The target is a DUF6894 domain-containing protein from Alphaproteobacteria.

Target sequence: MPRYYFDIKDGQDFPDAEGSEWPDLNAARVEAVRYAAEVLKEMPERFWHCEAWLMSVFDQHRQPLFTLKFVAETAPLPKAA

Starting nanobody, numbered sequentially along the chain: EVQLVESGGGVVQPGGSLRLSCAASGFTYVALRMYWYRQAAGIERELIASIRISGSKNYADSVKGRFTISRDNSENTMYLQMNSLRAEDTGLYYCVKQGLDLDPDDDLVEPDHWGQGTLVTVSS

The predicted pose of the binder on its target:
Amino acid sequence: MPRYYFDIKDGQDFPDAEGSEWPDLNAARVEAVRYAAEVLKEMPERFWHCEAWLMSVFDQHRQPLFTLKFVAETAPLPKAA
Amino acid sequence: EVQLVESGGGVVQPGGSLRLSCAASGFTYVALRMYWYRQAAGIERELIASIRISGSKNYADSVKGRFTISRDNSENTMYLQMNSLRAEDTGLYYCVKQGLDLDPDDDLVEPDHWGQGTLVTVSS
């Protein structure tokens, strides 16, 4: 099975040196969502330490495939007039 | 302080089964990966299994199909189910938590953390 690498950037870099095997790109996309969700669930405060929380996914040759980006946008303050 | 306590080791006959457990405490975060290593007498430590926080798993060829790694993130525990045990599986089994490399511009680095090990002996 092809090997995919799932790097995290949350203000710091967590490169995936080991990777994991998935049957195809669709399976890797599902894992990326599952992995990101579990990290955010277990460490929600780290999400607020950076402007954007990123997971970048690479193929077995370390070529980029896609990136998941999680952001919070602050609502504008009410108009004073 | 980070603490890893392995349990479940023992003496078993060839073809038998054991289940190892690792209780982890003192962490400020749930580890992105956890590992089982083993060491036979006079041999280098061998990485035999790893598991990501998402539950995805890797195995050494020597144990693939016989061992199953698992973890419970909410209980901060990891397990190794060992089936079809062989004499060459004898050794000291270590639980390992992946360290953090928080900031390359900061001298704050958390190394990998190791337990003291639990002994598995497979003998007839």

All structures and outcomes here are computed predictions, not experimental measurements.

With L32K+I53L, predicted affinity falls sharply. In the starting design, which serves as the reference, CDR1 residue L32 rests against target F14 and V39, and CDR2 residue I53 against target Y35, V39 and E42. The variant cannot be placed reliably on the target. Burying a lysine charge in a nonpolar patch is a plausible cause, although the reshaped side chain at 53 may contribute.

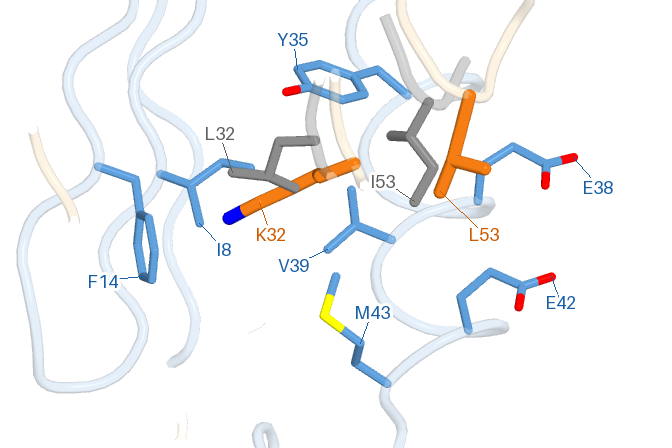
L32K+I53L near target F14, Y35, V39 and E42, with old side chains gray, new ones orange and target residues blue. Here and below, any dashes link polar atoms that lie close in one sampled model; the text counts only contacts that most of the models share.

Y35L+R52L+S56A is expected to reduce affinity. In CDR2, R52 forms salt bridges with target D16 and E31 and a hydrogen bond with S20, whereas leucine keeps only the packing against target Y35. The binder's own position 35 grazes target E18 either way, and A56 still meets target W22. Removing a positive charge from between two carboxylates is the likeliest cost.

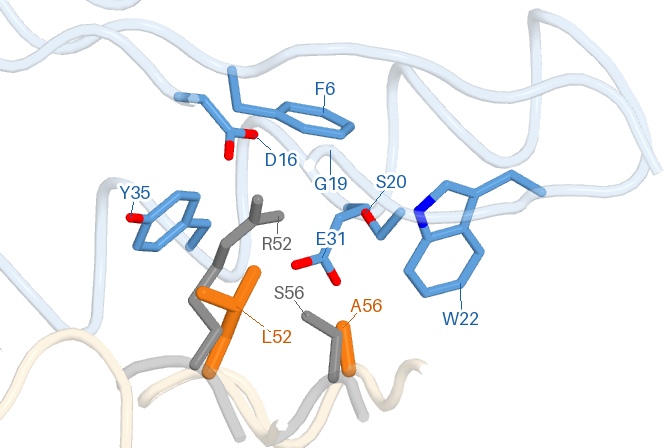
R52L+S56A with target D16, S20, W22, E31 and Y35.

L100M+D112Y is expected to enhance affinity and becomes the reference. In CDR3, L100 touches target F14, while the longer, flexible methionine also reaches M43 and R46. Neither residue at 112 holds a steady contact. Elsewhere, binder Y29 gains packing against target R46, and binder N73 against target E42. Fuller coverage by M100 may explain the gain, though neither substitution is tested alone.

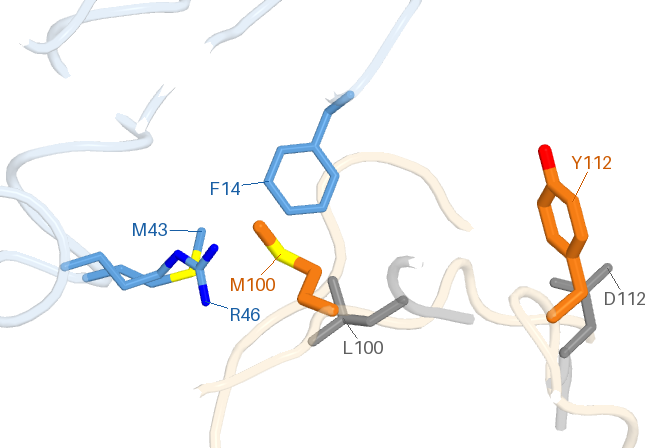
L100M+D112Y with target F14, M43 and R46.

On introducing Y29F+I53V+V109E, the modelled interaction gets much weaker. CDR1 residue Y29 lies against target M43, E45 and R46, but phenylalanine makes no lasting contact. The shorter V53 keeps target Y35 and exchanges V39 and E42 for E38, while binder position 109 stays off the interface. Poorer packing from two loops probably accounts for the loss.

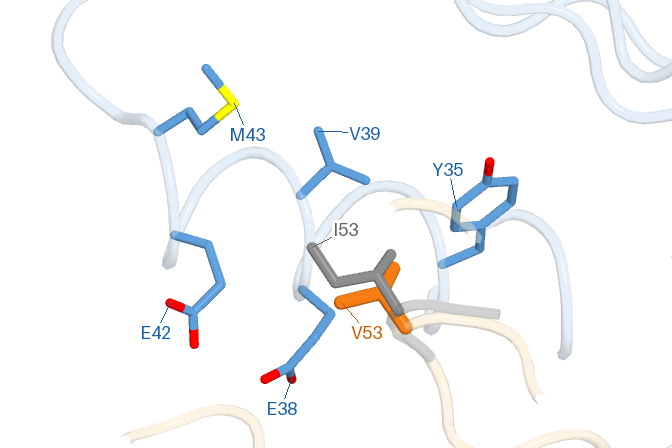
I53V beside target Y35, E38, V39 and E42.

Y29K+M100W is predicted to be harmful. Binder K29 hydrogen-bonds to the backbone of target E42, and W100 adds a hydrogen bond to target D10 and packing against V39. However, binder L32 loses target V39, and binder R33 loses its salt bridge to target D16. The bulky indole may gain its contacts at its neighbours' expense.

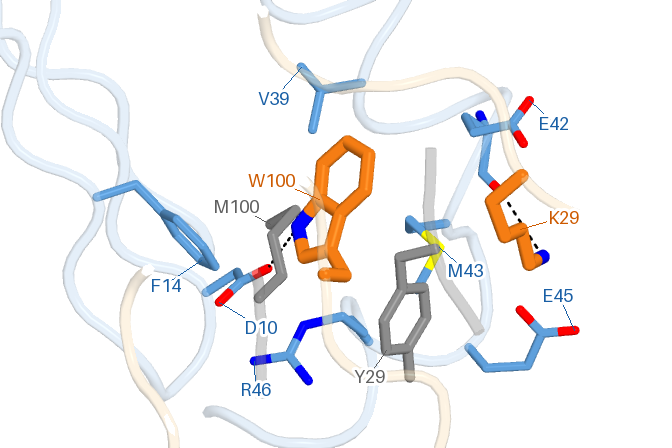
Y29K+M100W among target D10, F14, V39, E42, M43 and R46.

With L102Y, predicted affinity rises, and the substitution is carried forward. The reference leucine in CDR3 has no stable partner, whereas Y102 hydrogen-bonds through its backbone to target Q12. Since that bond does not use the ring, tyrosine may act by favouring a different loop conformation.

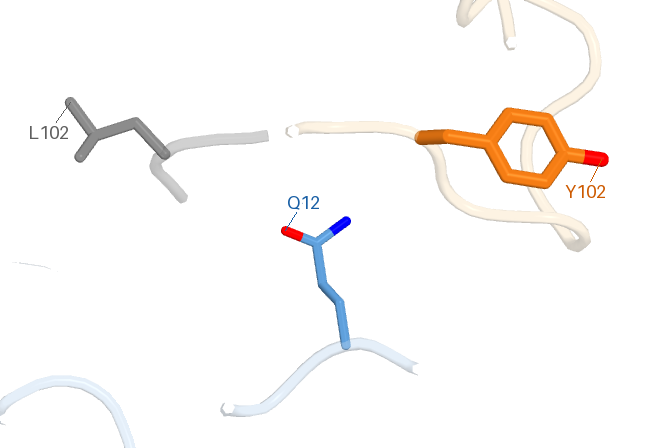
L102Y near target Q12, with the old binder laid onto the new pose.

V30M+R52K+D103K is expected to reduce affinity greatly. Binder K52 retains the salt bridge to target D16 but loses E31 and S20, suggesting that a single amine cannot span the partners of arginine's broad guanidinium group. Binder position 30 moves from target M43 to E42, and K103 gives up a marginal contact with target Q12. Any of the three may share in the penalty.

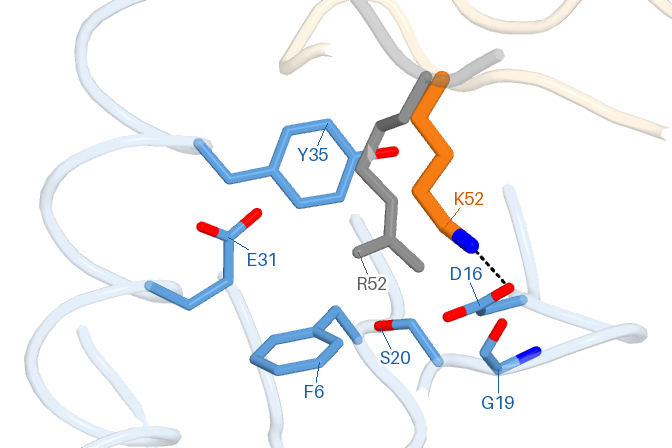
R52K with target D16, G19, S20, E31 and Y35.

R33Q+G99V+D101P is predicted to be helpful, and all three substitutions enter the reference. In CDR1, Q33 replaces salt bridges to target D16 and E18 with a hydrogen bond to D16. In CDR3, P101 trades a salt bridge to target R46 for a backbone hydrogen bond to it and packing against F14, which V99 only brushes. The binder shifts, bringing framework Y37 onto target E18 and drawing its Y29 away from target M43 and R46. The new fit, perhaps with a loop stiffened by proline, appears to outweigh the lost charge pairs.

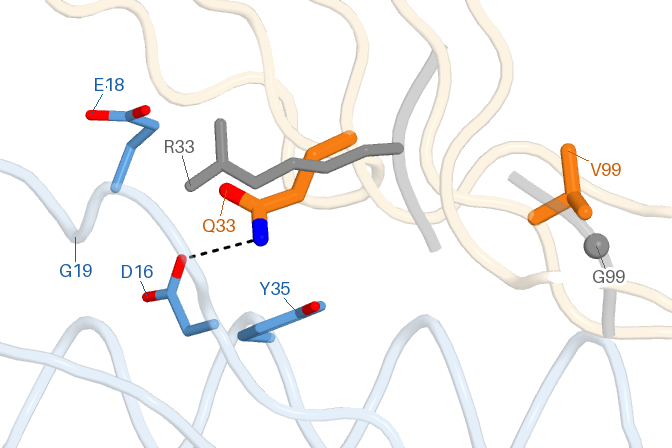
R33Q+G99V with target D16, E18, G19 and Y35.

S56A leaves predicted affinity about the same and is not retained. Alanine at this CDR2 position still rests on target W22 but has no hydroxyl to offer target E31. That bond seems dispensable, possibly because binder R52 and S54 also engage the carboxylate.

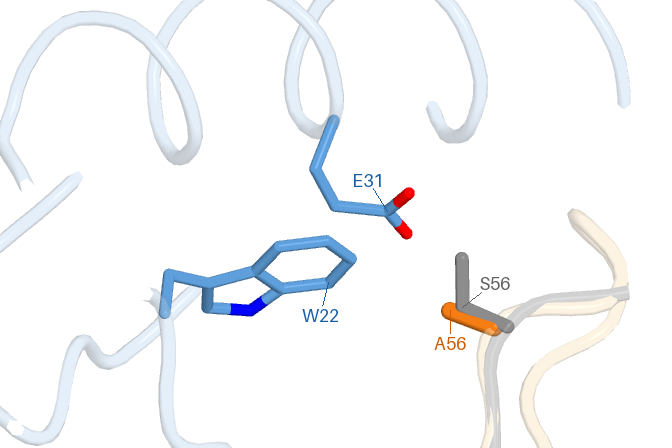
S56A beside target W22 and E31.

L32Y makes the modelled interaction much weaker. Binder L32 fits against target F14 and V39, and with tyrosine no dependable binding arrangement emerges. The site probably lacks room for a rigid, hydroxyl-bearing ring. Together with the lysine variant, this suggests a preference for a medium-sized aliphatic residue.

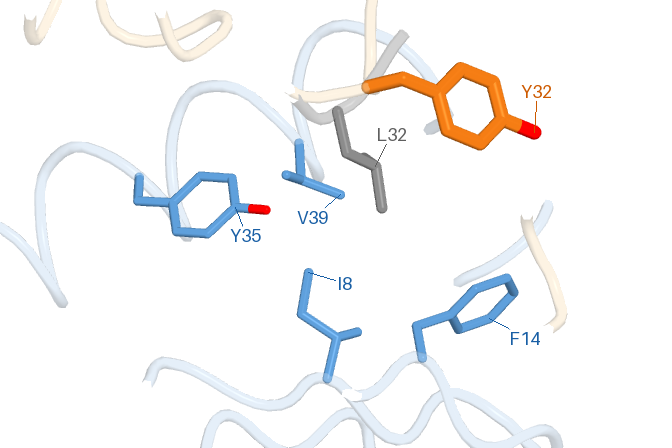
L32Y with target I8, F14, Y35 and V39.

D106H is predicted to be harmless but brings no clear gain, so the reference stands. In CDR3, a glancing contact with target Q12 becomes a hydrogen bond from the histidine backbone. Binder Q98 gains a bond to the backbone of target F14, while binder Y102 loses one it now makes to target E42. These changes may cancel.

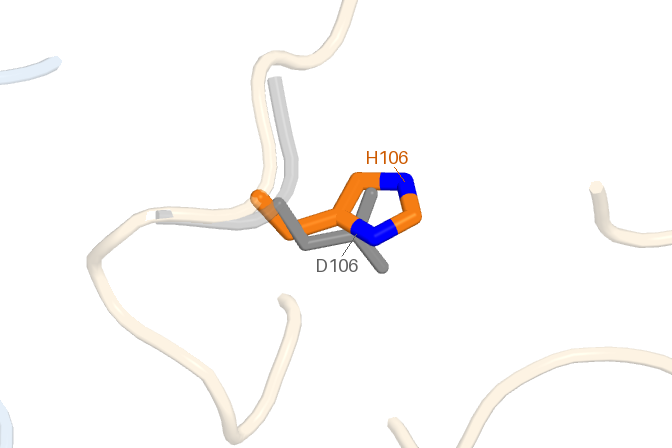
D106H, with no target residue close enough to be drawn.

With P104Q, predicted affinity is essentially unchanged, and proline stays. Both residues lie against target R46 and H49, and a backbone hydrogen bond to target Q12 gives way to a bond with the backbone of D10. This part of CDR3 apparently does not require the proline ring.

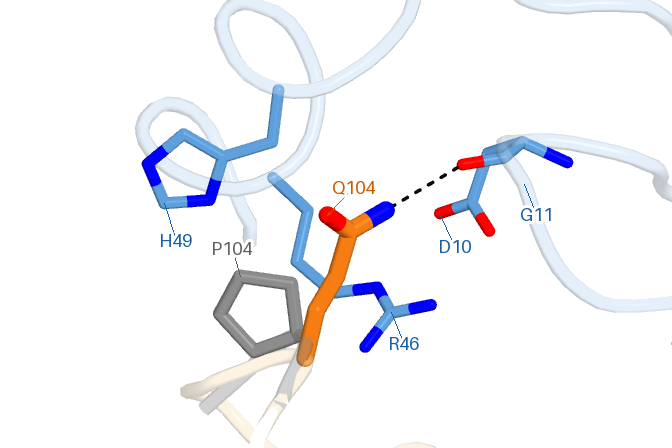
P104Q near target D10, G11, R46 and H49.

S54R+Y59V+Y102L is predicted to be very harmful. In CDR2, R54 forms a salt bridge with target E31 but also brings its charge close to target R34. Binder L102 keeps target M43 yet loses the tyrosine's hydrogen bond and packing with E42. Binder position 59 has no steady contact either way, and framework Y37 loses target E18. Repulsion and the reversal of a favourable substitution could both contribute.

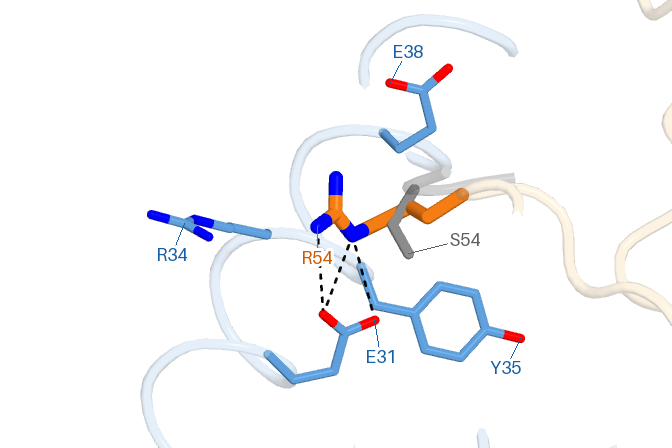
S54R among target E31, R34, Y35 and E38.

With Q98F, predicted affinity falls. The CDR3 glutamine hydrogen-bonds to the backbone of target P15, which phenylalanine cannot do with its side chain. The ring settles against target F14 instead, while binder L32 loses that residue and binder Q33 loses target D16. The added packing seems to displace more useful contacts.

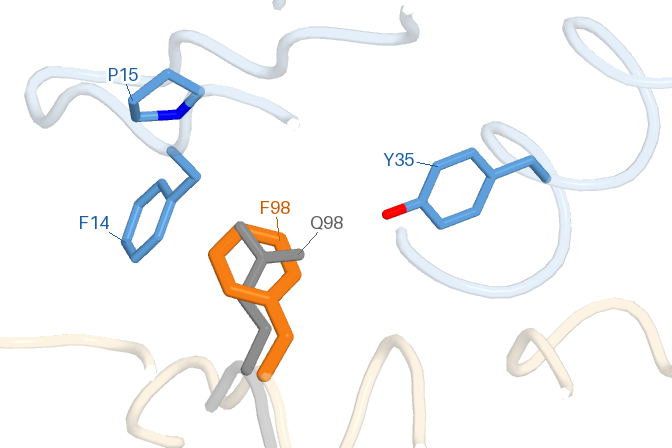
Q98F with target F14, P15 and Y35.

S54G leaves the modelled interaction about as strong as before and is not adopted. Serine bonds to target E31 and lies against R34 and Y35, whereas glycine only skims E38. The contacts alone do not explain this tolerance, but it suggests that any cost of arginine here comes from added bulk or charge.

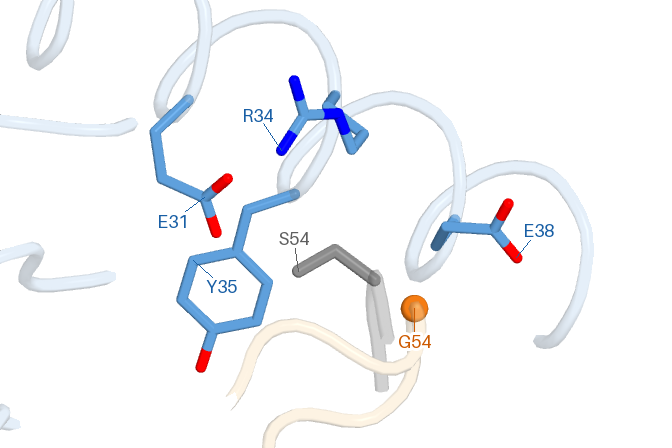
S54G near target E31, R34, Y35 and E38.

V30L+S56A is expected to reduce affinity. CDR1 residue V30 touches target E42 and M43, while leucine adds a backbone hydrogen bond to E42 but leaves M43. Binder Y102 also loses its bond to target E42, and binder Y37 its packing against target E18. A56 again gives up target E31, but since that substitution is neutral alone, the larger residue at 30 is the likelier cause.

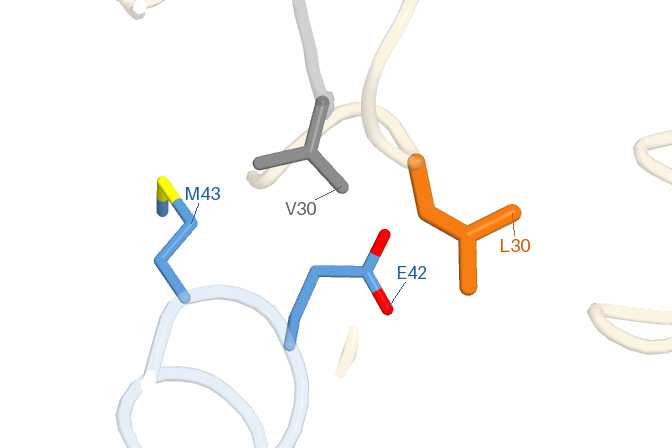
V30L beside target E42 and M43.

The best design carries R33Q+G99V+L100M+D101P+L102Y+D112Y, and its predicted affinity is far higher than that of the starting nanobody.

Final sequence: EVQLVESGGGVVQPGGSLRLSCAASGFTYVALQMYWYRQAAGIERELIASIRISGSKNYADSVKGRFTISRDNSENTMYLQMNSLRAEDTGLYYCVKQVMPYDPDDDLVEPYHWGQGTLVTVSS

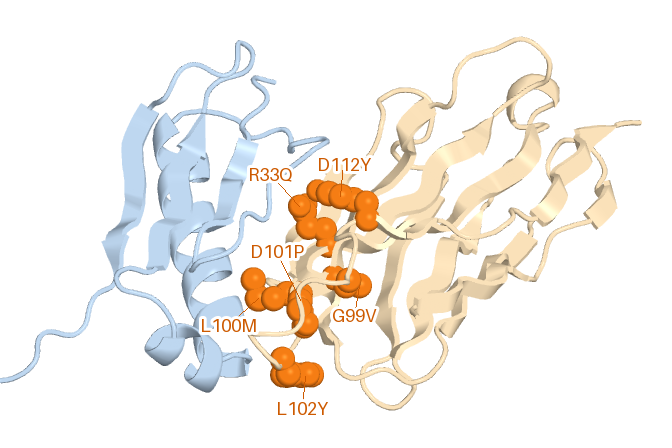
The final complex, with the target pale blue, the binder pale orange and side chains that differ from the start as orange spheres.

The predictions favour a binder that covers target F14, V39 and M43 with moderately sized nonpolar side chains, here V30, L32, M100 and P101, with I53 along the target helix at Y35, E38 and E42. They also favour arginine at binder position 52 to bridge target D16 and E31, glutamine at 98 to bond with the target backbone, and tyrosine at 102 beside target E42 and M43. Neutral hydrogen-bonding residues, binder Q33, Y37 and Y112, appear sufficient along the target loop from P15 to E18. Support is most direct for binder positions 32, 98 and 102, where single substitutions alter the outcome.

Binder positions 54 and 56 accept smaller residues, and 104 and 106 tolerate the polar replacements tried. The predictions argue against aromatic rings at 32 or 98 and, less directly, against charge at 32, extra bulk at 30 or 100, replacing R52 or I53, and placing arginine next to target R34.